The surface this binder covers on 7,8-dihydroneopterin aldolase runs from a leucine in a short helical turn, through a loop, and along a helix bearing two tyrosines and a lysine. The binder is a 64-residue minibinder that lays two helices across it.

Target sequence: MIKISLHQLKFHAYHGLYEEEKKTGNDFEVNLDAWFEEPADIIRQLNQTINYATLYSLVKKRMSIPEPLLETIAMDIALQSKAQFPVICEINVSVRKVNPPMLNFQGQTEVSFHKKYE

Starting binder: SPLEALYRRVDAALAEIWRQMDAVRAAGPSPEGRRRFRRLDRIEDRLLDLNERVQDAAVAEENQ

Co-folded model of the target and the binder:
Amino acid sequence: MIKISLHQLKFHAYHGLYEEEKKTGNDFEVNLDAWFEEPADIIRQLNQTINYATLYSLVKKRMSIPEPLLETIAMDIALQSKAQFPVICEINVSVRKVNPPMLNFQGQTEVSFHKKYE
Amino acid sequence: SPLEALYRRVDAALAEIWRQMDAVRAAGPSPEGRRRFRRLDRIEDRLLDLNERVQDAAVAEENQ
């Protein structure tokens, strides 16, 4: 099985329920892992693999559309990735909101969506 | 093939743009950084569109 990973994708975006978030935005980190079964022979052609730039483009496009819930974003990215690449047999998408360190809450919040396809 | 060579060039250009975008992020917020990031973001969009078109053409050629 082959895993294609996009890690530490950085975005400034306007997701969230609060008016301040919709106005000034927050920093987000997205991580995506996609698994597919390898072909019988060593992969040597583009039609035998998944284009990670296309996956990145899907993530970027979804992150550009404001959304109240991070769960929706993670699920939409997973759905769109599977639709684009039906060979995907397993996917994990995480969306992390990075809070400024000067606030009382200095941690990060993250939603992960994990799906196996049979 | 000419399409495979073009694909590799576009992929290398994307990697360079991503390195530059990371450098802007690392430098912290500034008006100059925001202007440069917007310029890099527009270049990235064009390169992503080109990457998709070149890959589609190369895959079509592979399937012939």
């Amino acid at each position: 099985m082959i895993k294609i990973s996009l890690h530490q994708l950085k975005f400034h975006a306007y997701h969230g329920l609060y008016e301040e978030e919709k106005k000034t935005g927050n920093d987000f980190e997205v991580n995506l892992d996609a698994w597919f079964e390898e072909p019988a022979d060593i992969i040597r052609q583009l039609n035998q693999t998944i284009n990670y730039a296309t996956l990145y483009s899907l993530v970027k496009k979804r992150m550009s559309i404001p959304e109240p819930l991070l769960e929706t974003i993670a699920m939409d990215i997973a759905l769109q990735s599977k639709a684009q690449f039906p060979v995907i047999c397993e996917i994990n998408v995480s969306v992390r909101k990075v809070n400024p360190p000067m606030l009382n809450f200095q941690g990060q919040t993250e939603v992960s969506f994990h799906k196996k396809y049979e | 093939s000419p399409l495979e060579a073009l694909y590799r060039r576009v992929d290398a250009a994307l990697a360079e743009i991503w390195r530059q975008m990371d450098a802007v992020r690392a430098a912290g917020p500034s008006p100059e950084g925001r202007r440069r990031f917007r310029r890099l973001d527009r270049i990235e969009d064009r390169l992503l569109d080109l990457n998709e078109r070149v890959q589609d053409a190369a895959v079509a050629e592979e399937n012939q």

All structures here are computed, and every verdict on binding comes from a prediction, not a measurement. Each variant makes substitutions in the reference, the best binder so far, which is initially the starting design.

What happens when L48S and E62N shorten two side chains on the binder's second helix?

Prediction: The variant underperforms badly in silico. In the reference, binder L48 rests against target A53, Y56 and S57, while binder E62 hydrogen-bonds to the backbone of target L46 and N47. The variant cannot be placed reliably on the target, so its new contacts are unknown.

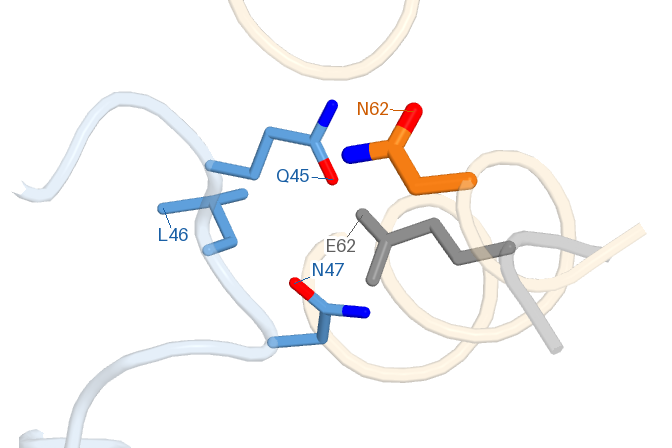
E62N beside target Q45, L46 and N47, with the old side chain gray, the new one orange and target residues blue. Dashes in these pictures mark polar contacts in a single prediction; the discussion ignores those that don't recur across predictions.

How does L48F fare together with V59E?

Prediction: This pair is expected to impair binding severely. A bulky ring replaces the leucine facing the target helix, and a charge replaces the valine touching target L46 and N47. Either could be disruptive, but no trustworthy bound structure emerges to tell.

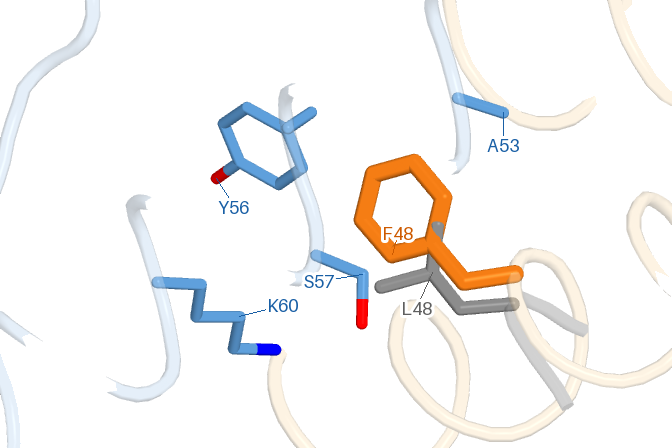
L48F with target A53, Y56, S57 and K60.

What about D11E and D41F, one on each binder helix?

Prediction: Modelled binding falls sharply. Binder D11 normally hydrogen-bonds to target Y52, and binder D41 forms a salt bridge with target K60, which phenylalanine cannot do. The variant's placement is too uncertain to read new contacts.

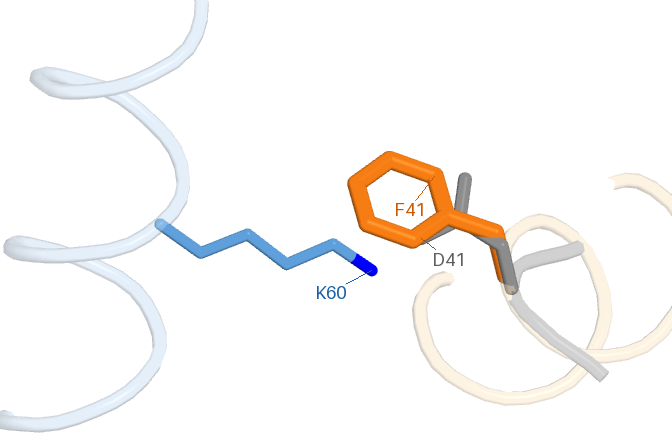
D41F beside target K60.

What do D11S and R25H do to the first helix's contribution?

Prediction: The variant underperforms in silico. Serine gives up the hydrogen bond to target Y52, and histidine loses arginine's contact with target K10, including a backbone hydrogen bond. Both replacements may be too short to reach, though contacts also shift around target L46.

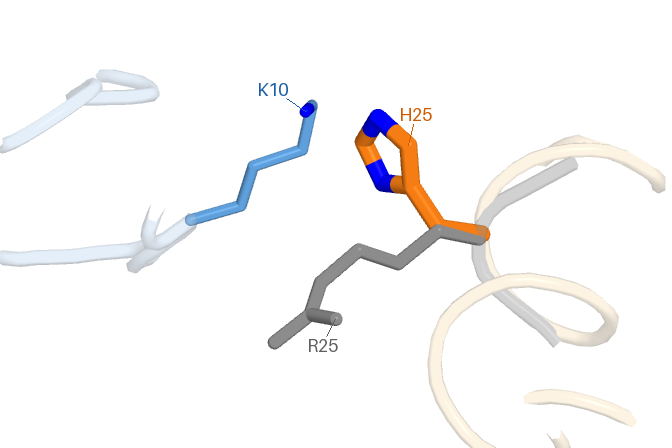
R25H beside target K10.

How does the binder respond to Y7F with A58V?

Prediction: The pair is predicted to improve binding and is carried into a new reference. Phenylalanine keeps tyrosine's contact with target L46, and valine settles against that leucine where alanine only grazed it. Together they plausibly give it a more hydrophobic surround.

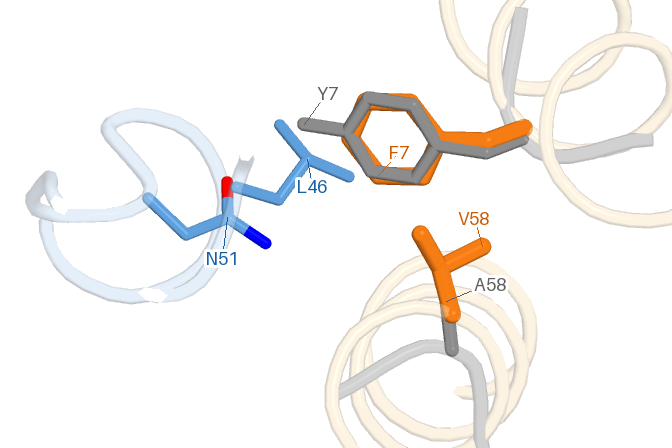
Y7F and A58V with target L46 and N51.

What follows from Q55Y on the second helix?

Prediction: It outperforms the reference in silico and takes its place. Glutamine touches and hydrogen-bonds to target N51. Tyrosine lies against both target N51 and L46, and hydrogen-bonds to the backbone of target L46 and T49. The broad ring, the new bonds or both could be helping.

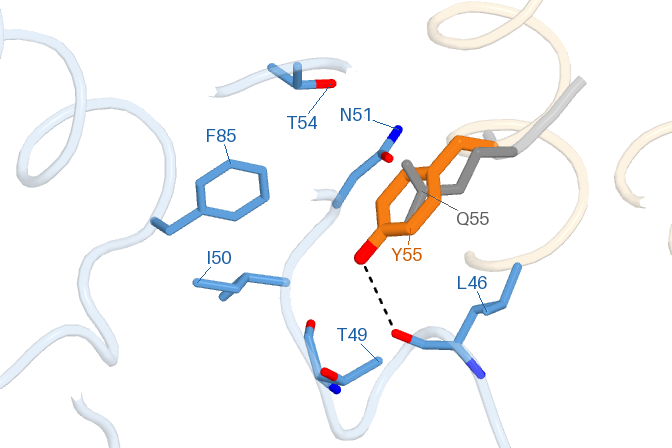
Q55Y among target L46, T49, N51 and F85.

How does a smaller ring, Y55H, compare?

Prediction: Computed binding is about level, and tyrosine stays. Histidine still meets target L46 and N51 but lacks the backbone hydrogen bonds, suggesting that ring packing matters more than those bonds.

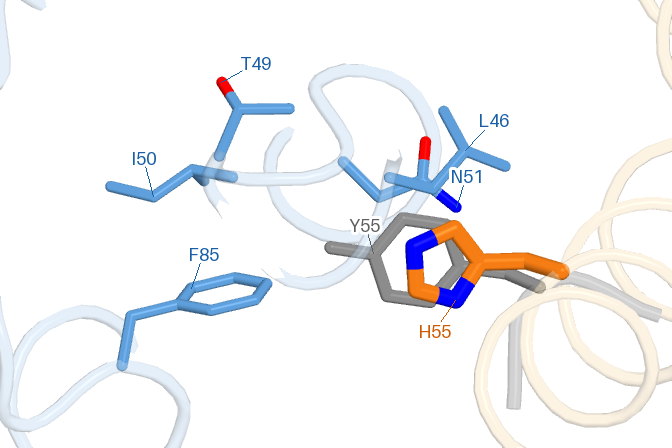
Y55H among target L46, T49, N51 and F85.

What if E44L and E62H replace two glutamates?

Prediction: The variant underperforms by a wide margin in silico. Leucine remains against target Y56 and K60 but loses the hydrogen bond to one and the salt bridge to the other. Histidine touches target Q45 and N47 without glutamate's backbone bonds, and both it and binder V59 lose contact with target L46. Packing alone seems a poor replacement for the polar links.

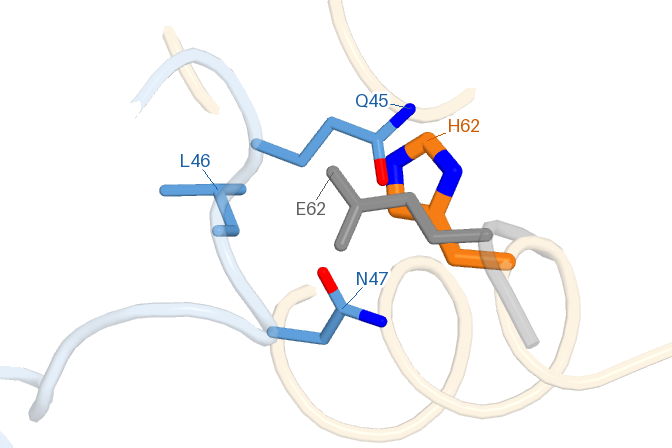
E62H beside target Q45, L46 and N47.

What does L48N, similar in size but polar, do alone?

Prediction: It is predicted to impair binding greatly. Leucine spans target A53, Y56 and S57, whereas asparagine keeps only Y56. New contacts from neighboring binder residues do not compensate, so this central position probably needs a nonpolar side chain.

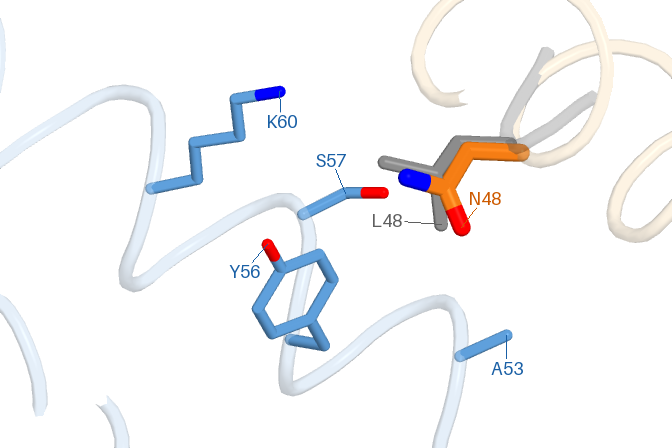
L48N with target A53, Y56, S57 and K60.

Does removing a charge with E52Q matter?

Prediction: The variant outperforms in silico and becomes the reference. Glutamate only skims target T54 and Q84, while glutamine hydrogen-bonds to T54, so a neutral amide may suit this spot better. Elsewhere, binder Y55 gains target F85 but loses its backbone hydrogen bonds, and binder L48 slips off target A53.

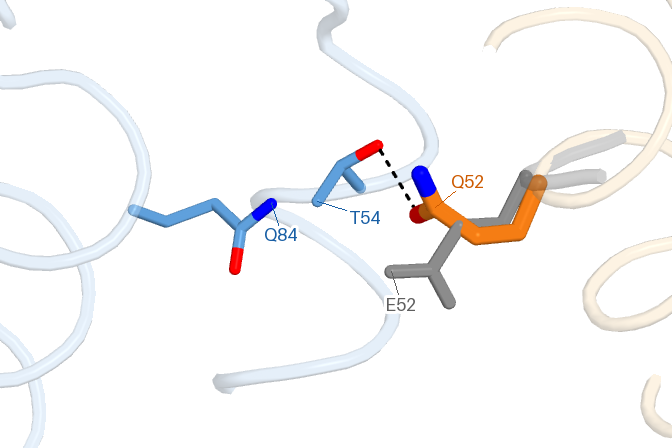
E52Q beside target T54 and Q84.

What happens when Y55Q restores the starting residue?

Prediction: Modelled binding weakens. Glutamine recovers its hydrogen bond to target N51 but gives up the ring's contacts with target L46 and F85, again pointing to the value of an aromatic surface here.

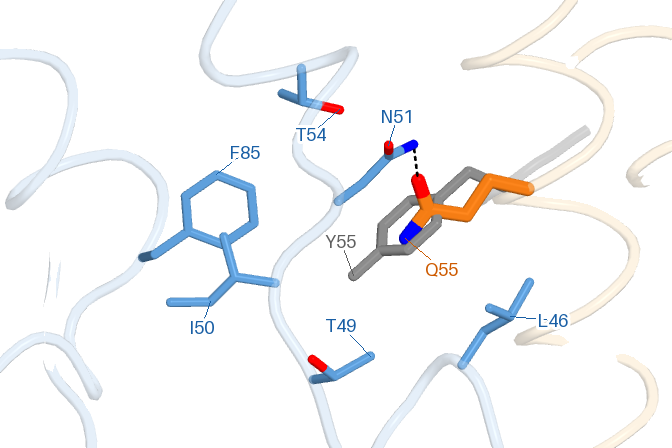
Y55Q among target L46, N51 and F85.

How does E44S fare by itself?

Prediction: It underperforms heavily in silico. Glutamate lies along target Y56 and K60, hydrogen-bonding to the first and pairing with the charge of the second. Serine scarcely reaches the lysine. Both length and negative charge probably count.

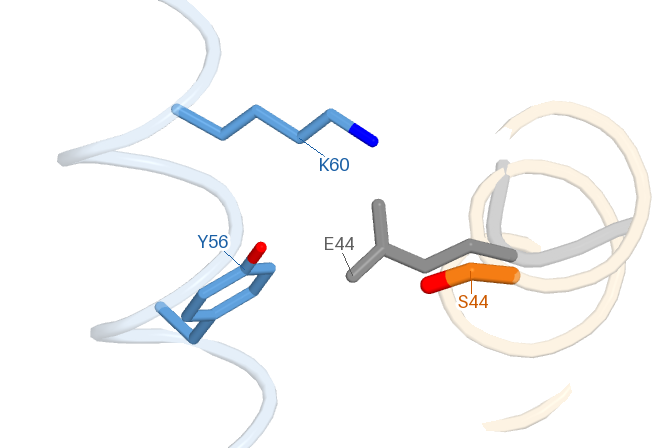
E44S beside target Y56 and K60.

What comes of combining D11A with D41R?

Prediction: The pair is predicted to impair binding. Alanine drops the hydrogen bond to target Y52. Arginine finds one to target Y56, but puts a positive charge beside target K60 in place of a salt bridge. Either substitution could account for the loss.

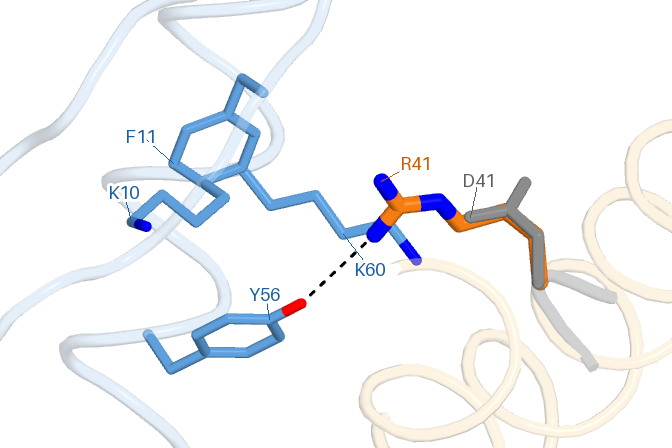
D41R with target K10, F11, Y56 and K60.

What does L14Y, a larger side chain on the first helix, bring?

Prediction: Computed binding drops steeply. Leucine only brushes target A53, while tyrosine reaches target Y56. Meanwhile binder W18 loses target Y52 and binder Y55 loses target F85, so the extra bulk may displace existing packing.

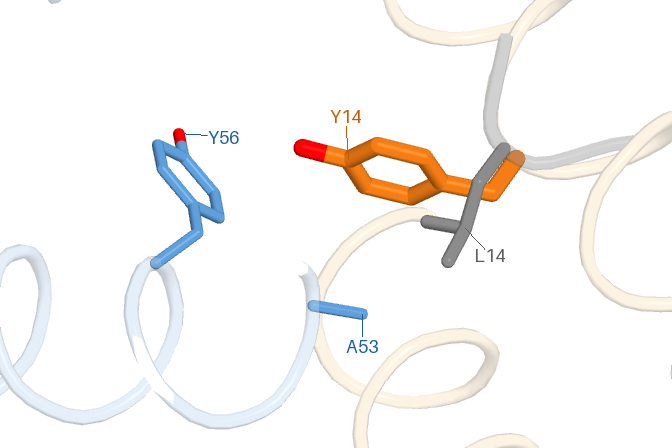
L14Y beside target A53 and Y56.

What if V58A returns that position to alanine?

Prediction: The variant roughly matches the reference in silico, and valine is retained. Most of this position's contact with target L46 disappears, while binder F7 picks up target N51. Valine looks dispensable, hinting that Y7F mattered more in their shared gain, although the binder has since changed.

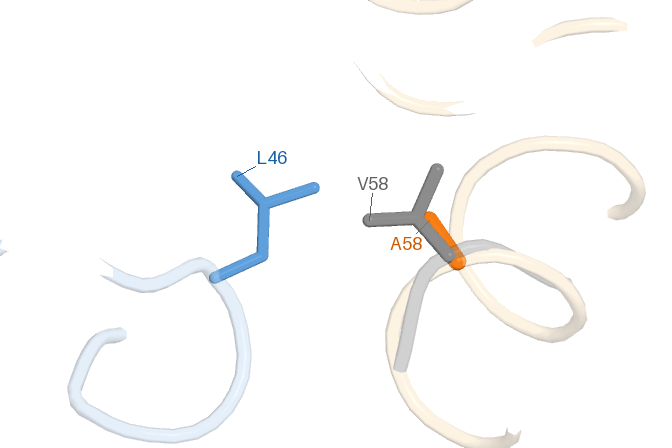
V58A beside target L46.

How do D41E and Y55Q behave together?

Prediction: They are expected to impair binding severely. Glutamine again loses target L46 and F85, and glutamate, despite keeping the charge, no longer forms a salt bridge with target K60. The drop exceeds that of Y55Q alone, suggesting that aspartate's shorter geometry matters in this background.

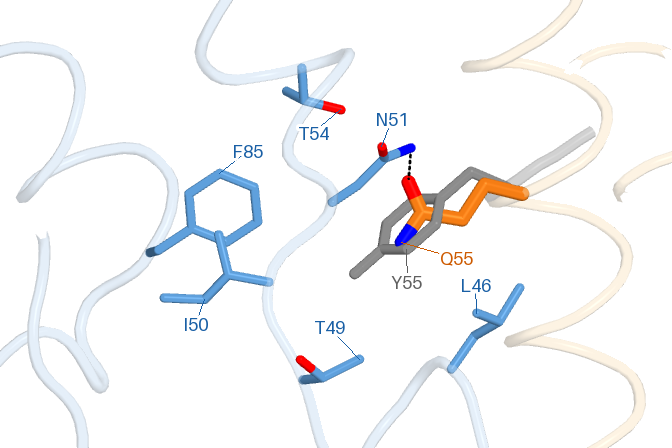
Y55Q with target L46, N51, T54 and F85.

What is the effect of W18M with L48K?

Prediction: The variant falls far behind in silico, with no dependable bound arrangement. In the reference, binder W18 covers target Y52 and Y56, and binder L48 meets target Y56 and S57. Removing the large ring and adding a charge may disrupt this nonpolar cluster, but their effects cannot be separated.

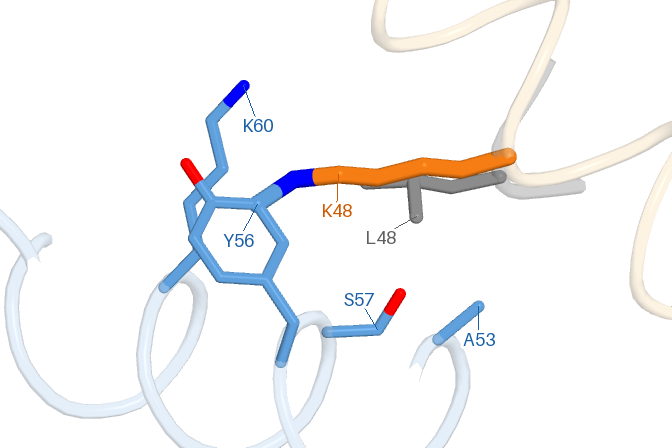
L48K with target A53, Y56, S57 and K60.

Does N63G, near the binder's C-terminus, make a difference?

Prediction: Modelled binding is essentially unchanged, so the reference stands. Glycine loses asparagine's hydrogen bond to target N47, but binder E62 gains one to that residue, perhaps compensating.

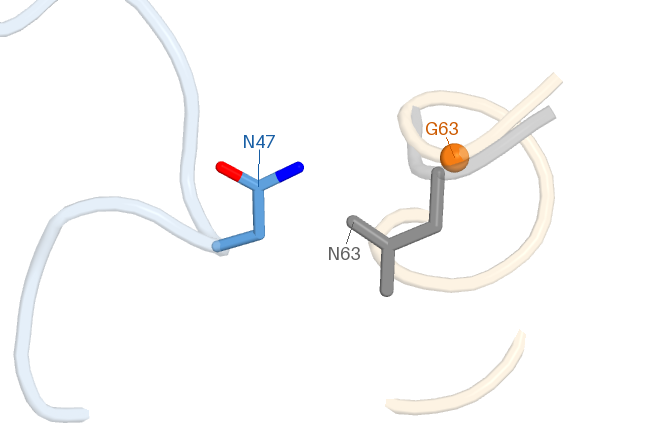
N63G beside target N47.

What about D22E alongside Y55Q?

Prediction: The variant underperforms in silico, as Y55Q does alone. Neither acid at binder position 22 makes lasting contact with the target, so the likely cause is the ring's lost packing with target L46 and F85.

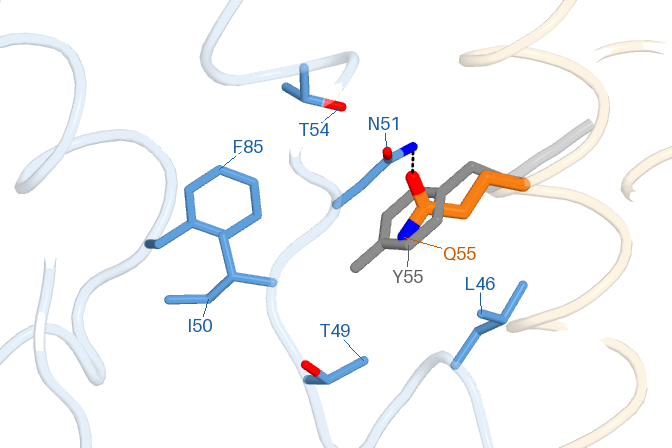
Y55Q near target L46, I50, N51 and F85.

The best design overall carries Y7F, E52Q, Q55Y and A58V, and it far outperforms the start in silico, with a confidently predicted interface.

Final binder: SPLEALFRRVDAALAEIWRQMDAVRAAGPSPEGRRRFRRLDRIEDRLLDLNQRVYDAVVAEENQ

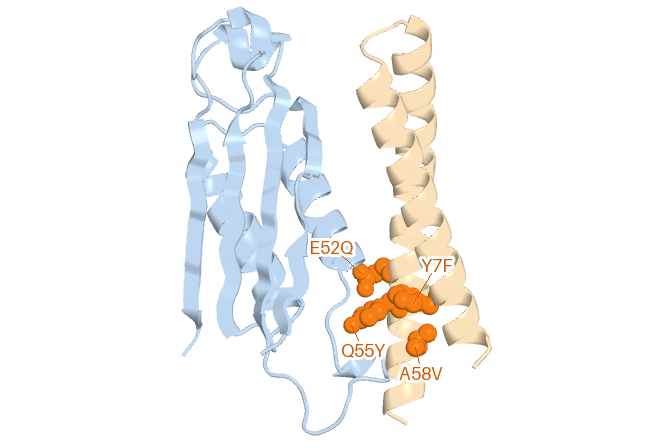
The final complex, with the target pale blue, the binder pale orange and side chains that differ from the start as orange spheres.

The predictions favor a binder with a nonpolar center against the target helix: leucine at position 48 facing target Y56 and S57, with tryptophan at 18 over the target's tyrosines, though the tryptophan is never varied alone. Beside that center they favor acids around target K60, especially glutamate at binder position 44 and apparently aspartate at 41. Toward target L46, they favor an aromatic ring at binder position 55 and probably phenylalanine at 7, while glutamine at 52 suits target T54.

Binder D11, R25 and E62 make hydrogen bonds that seem worth keeping, on the evidence of paired substitutions only, whereas positions 58 and 63 tolerate smaller residues. For predicted binding, the changes to avoid are a polar side chain at binder position 48, extra bulk at 14, glutamine in place of the ring at 55, and broken salt bridges to target K60.